Interviewer: The target is a LysM domain-containing protein from Paenibacillus: MLGGDLDAYASSDHTPIEYSVEIVNGDTLWSIASKHVHKGQDVREYIYNLKKVNGLKSSILQEGQTLRLP

The starting nanobody, numbered sequentially along its chain, is: QVQLVESGGGSVQAGGSLRLSCAASGNTDSIRLMGWFRQAPGKEREGVAALKTRKGSTYYADSVKGRFTVSLDNAKNTVYLQMNSLKPEDTALYYCAAALRVISPLPLSEGVYNYWGQGTQVTVSA

Designer: Every structure and outcome here is a computed prediction, untested by experiment.

Interviewer: Does the Lys52Asn variant improve binding to the target?

Designer: Yes, it is a predicted improvement and becomes the running best. In the binder's CDR2, Lys52 forms a salt bridge with target Glu22, which the shorter, neutral asparagine replaces with a hydrogen bond. Binder Lys55 also gains packing against Glu22 and a hydrogen bond to the target's Gly64 backbone, perhaps because it has more room.

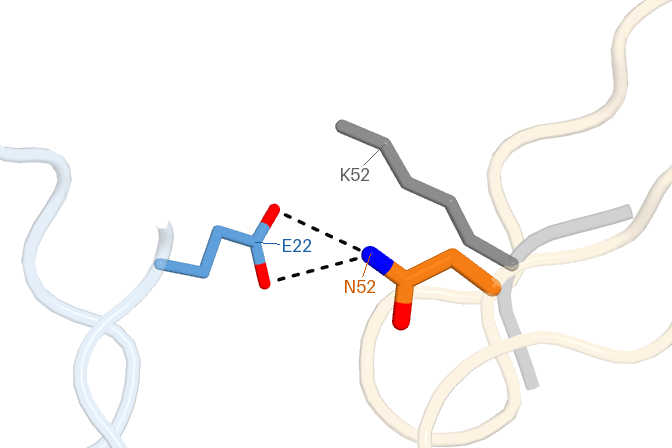
Lys52Asn beside target Glu22, with the old side chain gray, the new one orange and the target blue. Here and below, any dashes link polar atoms that lie close in one sampled model; the description keeps to bonds found in a majority of the models.

Interviewer: Does the variant with Arg32Val and Lys55Tyr gain or lose affinity?

Designer: It loses a great deal of predicted affinity and cannot be placed reliably on the target. Arg32, in CDR1, rests against target Val24 and pairs with Glu63, while Lys55 pairs with target Glu22. Neither replacement is charged, so losing those salt bridges is a likely cause.

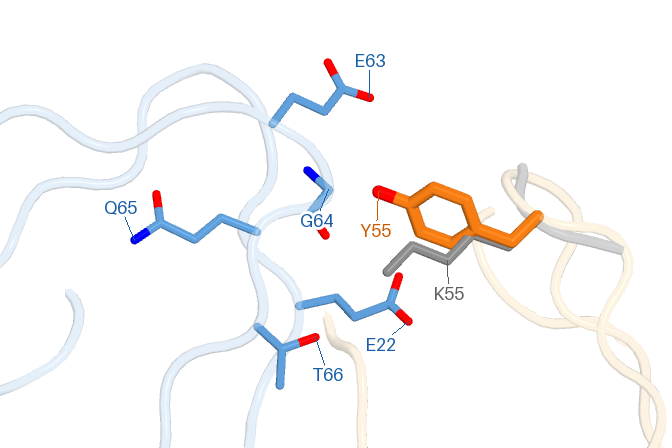
Lys55Tyr overlaid on the earlier pose, near target Glu22, Glu63 and Gly64.

Interviewer: Do Arg32Pro, Ser104Thr and Pro105Asp give better affinity than the running best has?

Designer: No, far poorer predicted affinity, with no dependable binding mode. Proline cannot supply Arg32's salt bridge. In CDR3, threonine adds a branch where Ser104 bonds backbone to backbone with target Ser20, and aspartate puts a charge where Pro105 meets target Ile17 and Tyr19. Any of these could be responsible.

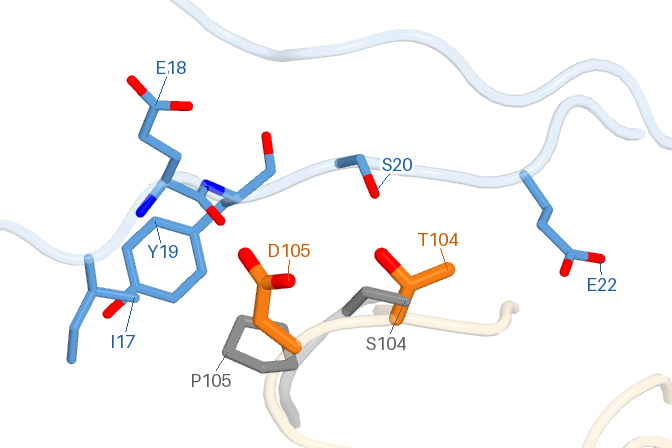
Ser104Thr and Pro105Asp overlaid on the earlier pose, near target Ile17, Tyr19 and Ser20.

Interviewer: Tell me plainly whether Leu100Tyr, Pro105Thr and Leu106Val help or harm binding.

Designer: They harm predicted binding badly, leaving the pose uncertain. Within CDR3, Leu100 only grazes target Val24, but Pro105 and Leu106 both lie against target Tyr19. A polar threonine and a shorter valine may cover that ring less well, though the bulky new tyrosine could also interfere.

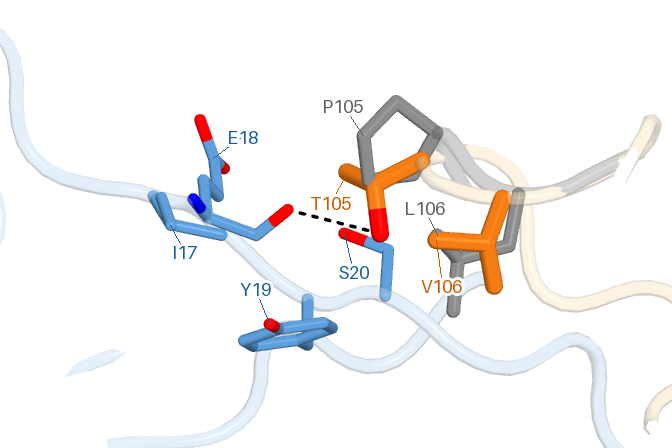
Pro105Thr and Leu106Val with target Ile17, Glu18, Tyr19 and Ser20.

Interviewer: Do Asn52Gly, Lys55Arg and Ser104Thr impair binding?

Designer: Yes, modelled binding is severely impaired, and no clear pose emerges. Glycine has no side chain to bond with target Glu22. Arginine keeps Lys55's charge, but its broader tip may fit poorly by target Gly64, and threonine may disturb the backbone pairing with target Ser20.

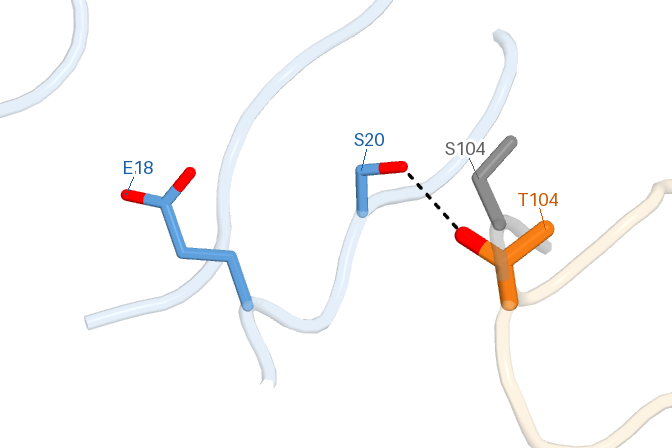
Ser104Thr with target Glu18 and Ser20.

Interviewer: Is the variant with Pro105Arg and Leu106Phe an improvement?

Designer: No, a large predicted regression, without a trustworthy pose. Both substitutions alter the binder's contact with the target loop carrying Tyr19. Arginine replaces a compact, rigid ring with a flexible, charged chain, and phenylalanine needs more room than leucine. That loop may prefer the original nonpolar shapes.

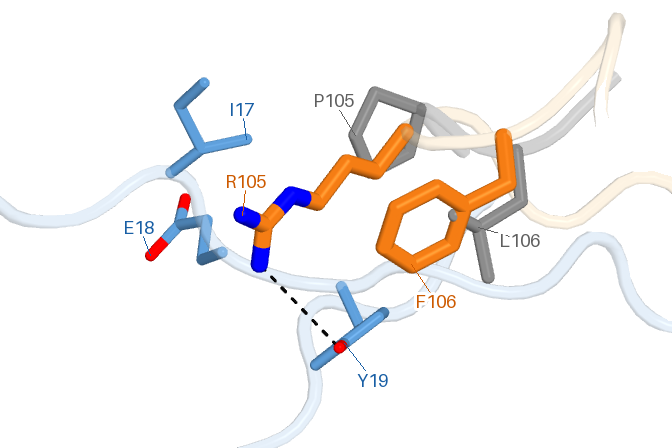
Pro105Arg and Leu106Phe with target Ile17, Glu18 and Tyr19.

Interviewer: With Ser104Asn and Pro105Tyr, is affinity gained or lost?

Designer: Predicted affinity falls sharply, and the binder's placement becomes unclear. Asparagine could in principle keep Ser104's backbone bond to target Ser20. However, proline restricts the backbone, so replacing it may loosen this stretch while also changing the fit against target Ile17 and Tyr19.

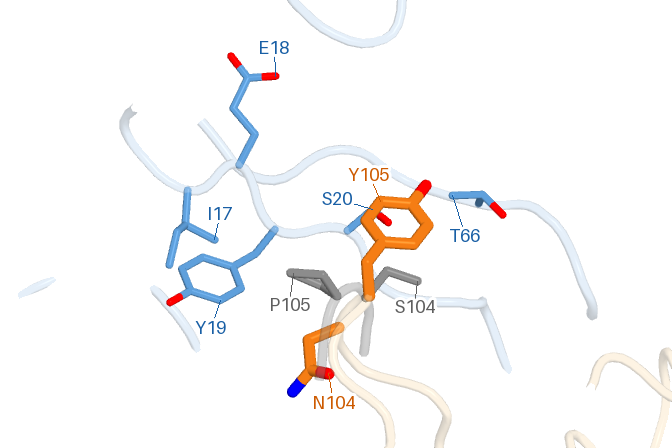
Ser104Asn and Pro105Tyr overlaid on the earlier pose, near target Ile17, Tyr19 and Ser20.

Interviewer: Do Val102Arg, Ser104Ile and Pro105Phe beat the running best on affinity?

Designer: No, computed affinity is much poorer, with no settled pose. Binder Val102 and Ser104 pair through their backbones with target Glu22 and Ser20, like neighboring strands in a sheet. Larger side chains there and at Pro105 may prevent that close approach.

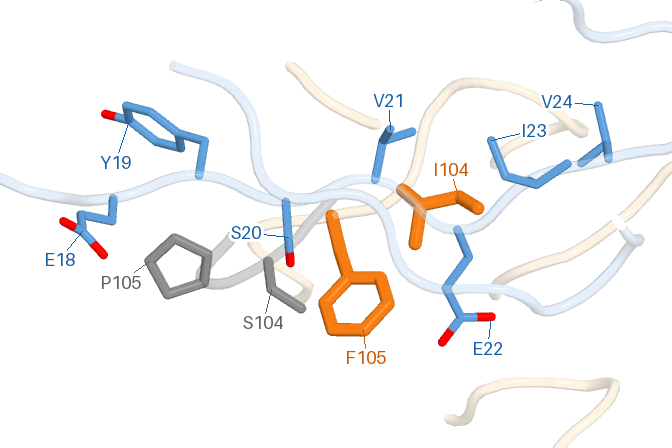
Ser104Ile and Pro105Phe overlaid on the earlier pose, near target Tyr19, Ser20, Val21 and Glu22.

Interviewer: Do Ser57Lys and Gly111Thr help or harm?

Designer: They help predicted binding, and both join Asn52 in the running best. Neither position 57 in CDR2 nor 111 in CDR3 touches the target consistently, before or after, so contacts don't explain the gain. Lysine might complement the site's acidic residues from a distance, or threonine might stiffen the loop.

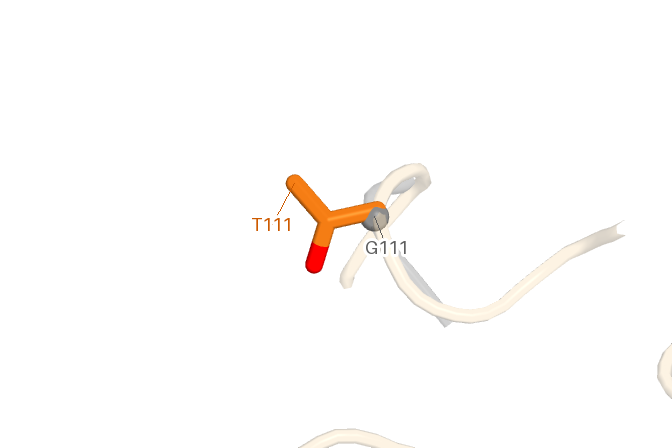
Gly111Thr, with no target residue close enough to be drawn.

Interviewer: Do Arg54Lys, Ile103His and Ser104Gly impair binding?

Designer: Yes, heavily in the prediction, which offers no reliable pose. In CDR2, Arg54 forms a salt bridge with target Glu63, which lysine may reach less well. Histidine brings polarity where Ile103 lies against target Val21, and glycine may slacken the backbone facing target Ser20. Their effects can't be separated.

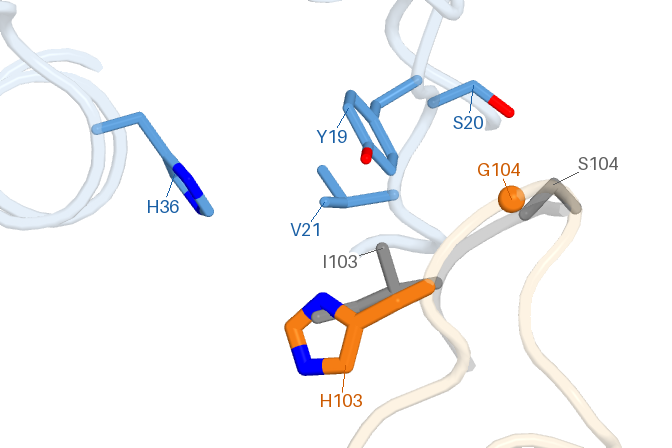
Ile103His and Ser104Gly overlaid on the earlier pose, near target Ser20, Val21 and His36.

Interviewer: Does Arg32Leu alone represent an improvement?

Designer: No, a large predicted regression, with the pose in doubt. Leucine could offer nonpolar contact to target Val24, but cannot form arginine's salt bridge with Glu63. As the only substitution, it suggests that this position needs arginine's charge or reach.

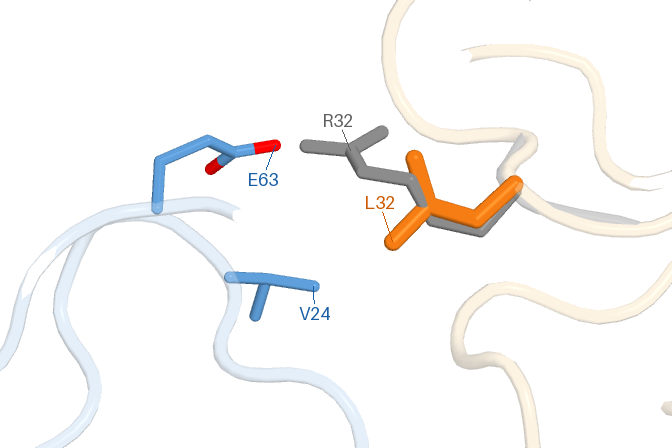
Arg32Leu overlaid on the earlier pose, near target Val24 and Glu63.

Interviewer: Tell me whether the Arg101Val variant gains or loses affinity.

Designer: It loses much of its predicted affinity and has no convincing placement. Arg101, in CDR3, touches target Val21, hydrogen bonds to the Glu22 backbone and pairs with Asp27. Valine removes a like charge near Lys35 on a target helix, but any relief seems outweighed by the lost polar contacts.

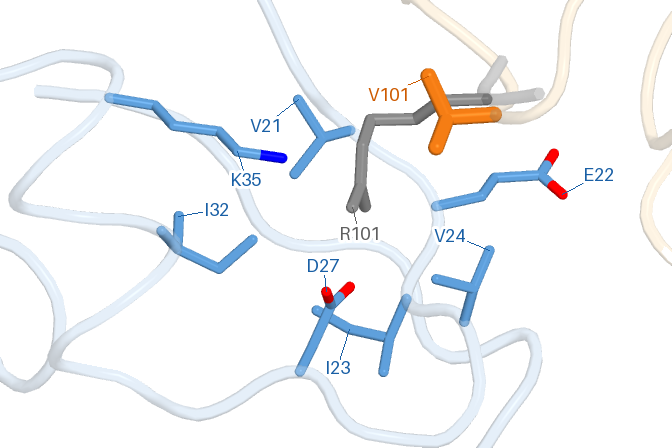
Arg101Val overlaid on the earlier pose, near target Val21, Glu22, Asp27 and Lys35.

Interviewer: Do Thr58Ala and Leu106Arg give better affinity than the running best has?

Designer: No, far poorer modelled affinity, and the pose is unresolved. Thr58, in CDR2, has no regular target contact, whereas Leu106 leans on target Tyr19. Putting a charge at that nonpolar contact is the likelier problem, although alanine could affect CDR2's shape.

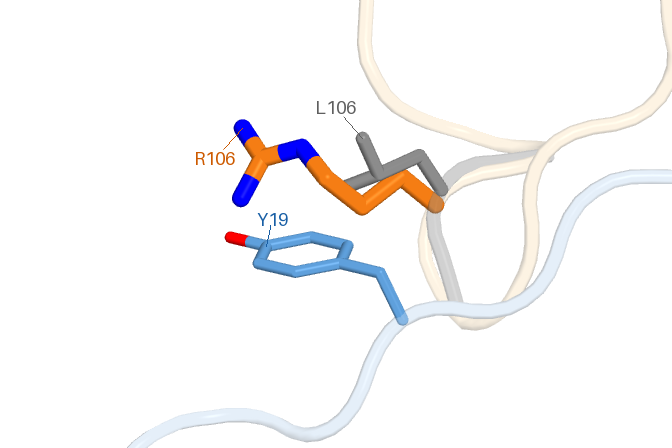
Leu106Arg overlaid on the earlier pose, near target Tyr19.

Interviewer: Plainly, do Ser109Asp and Thr111Asp help or harm?

Designer: They harm predicted binding, though less drastically. These CDR3 positions make no lasting target contact in either design, so the contacts give no explanation. Added negative charge may be unfavorable near an acidic site, or Thr111 may be useful to the loop.

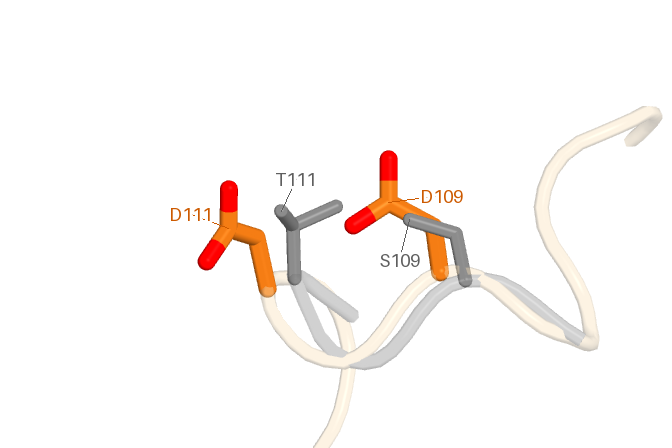
Ser109Asp and Thr111Asp, with no target residue close enough to be drawn.

Interviewer: Do Pro107His, Leu108Phe and Ser109Asp impair binding?

Designer: No, they improve predicted binding, and all three enter the running best. None of these CDR3 residues, old or new, contacts the target steadily, so the effect may be indirect, through loop shape. Ser109Asp appears in both a loss and a gain, so an acid there is not always harmful.

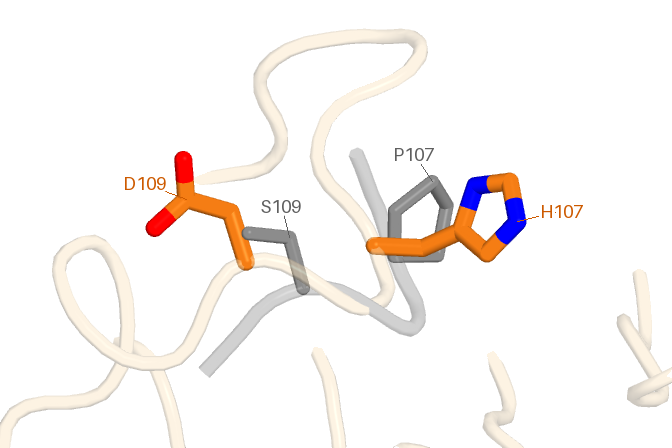
Pro107His and Ser109Asp, with no target residue close enough to be drawn.

Interviewer: Is the Arg101Ile variant an improvement?

Designer: No, a steep predicted regression, with no secure pose. Isoleucine is larger than valine but equally unable to pair with target Asp27 or donate a side-chain hydrogen bond to the Glu22 backbone. Both results point to a need for arginine's long, charged side chain.

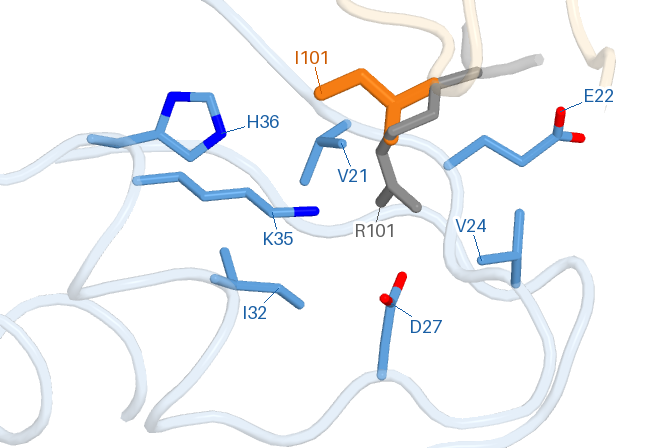
Arg101Ile with target Val21, Glu22, Asp27 and Lys35.

Interviewer: Does the variant with Asn52Leu and Leu106Lys gain or lose affinity?

Designer: It loses predicted affinity by a wide margin. Leu52 gives up the hydrogen bond to target Glu22, and binder Lys55 loses its packing there and its bond to target Gly64. Lys106 still lies against target Tyr19. The lost contacts implicate CDR2, but the new charge at 106 may also cost something.

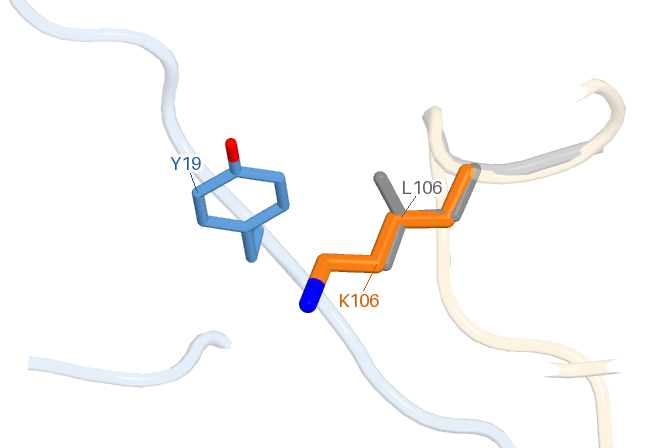
Leu106Lys with target Tyr19.

Interviewer: Does Asn52Lys give better affinity than the running best has?

Designer: No, about equal predicted affinity, so Asn52 stays. Lysine restores the salt bridge with target Glu22 and packs against it, but binder Arg101 loses its bond to that residue's backbone, and Ile103 its contact with target Val21. These changes may cancel, and asparagine's earlier advantage seems to depend on the surrounding sequence.

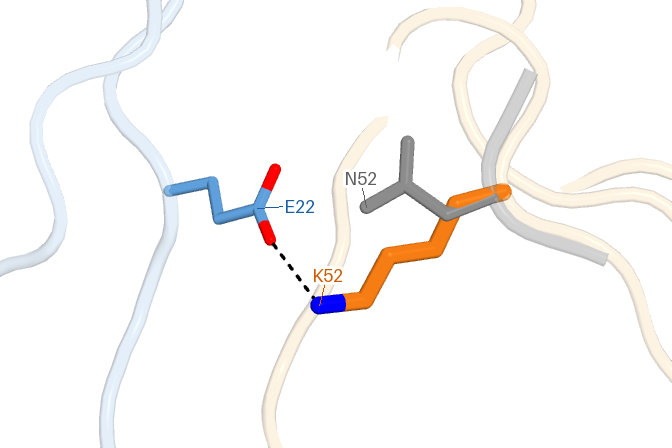
Asn52Lys with target Glu22.

Interviewer: Which design is best overall?

Designer: The one carrying Lys52Asn, Ser57Lys, Pro107His, Leu108Phe, Ser109Asp and Gly111Thr. It is predicted to bind far better than the start, with a confidently modelled interface in which Lys55 also hydrogen bonds to target Thr66.

Its sequence is: QVQLVESGGGSVQAGGSLRLSCAASGNTDSIRLMGWFRQAPGKEREGVAALNTRKGKTYYADSVKGRFTVSLDNAKNTVYLQMNSLKPEDTALYYCAAALRVISPLHFDETVYNYWGQGTQVTVSA

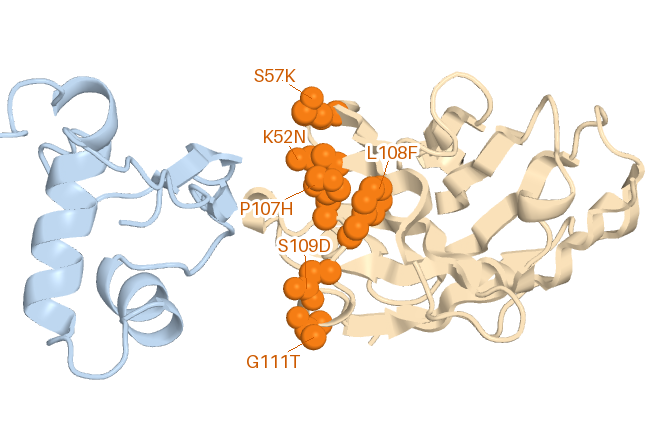
The whole final complex, with the target pale blue, the binder pale orange and side chains that differ from the start as orange spheres.

Interviewer: What does this target want from a binder?

Designer: The predictions favor positive side chains facing its acidic residues: binder Arg32 and Arg54 at target Glu63, Lys55 at target Glu22, and Arg101 at target Asp27. The evidence is clearest for Arg32 and Arg101, where single nonpolar replacements are very costly. Binder position 52 suits a polar partner for Glu22, either asparagine or lysine.

They also favor a CDR3 that runs along the target's strand, with Val102 and Ser104 pairing through their backbones, nonpolar Ile103 on target Val21, and Pro105 and Leu106 against the target's Tyr19 loop. Every variant altering that stretch fares far worse, though always with several substitutions at once. The predictions argue against adding bulk, charge or flexibility there, and leave more room for change away from the contacts, at binder positions 57, 107 to 109 and 111.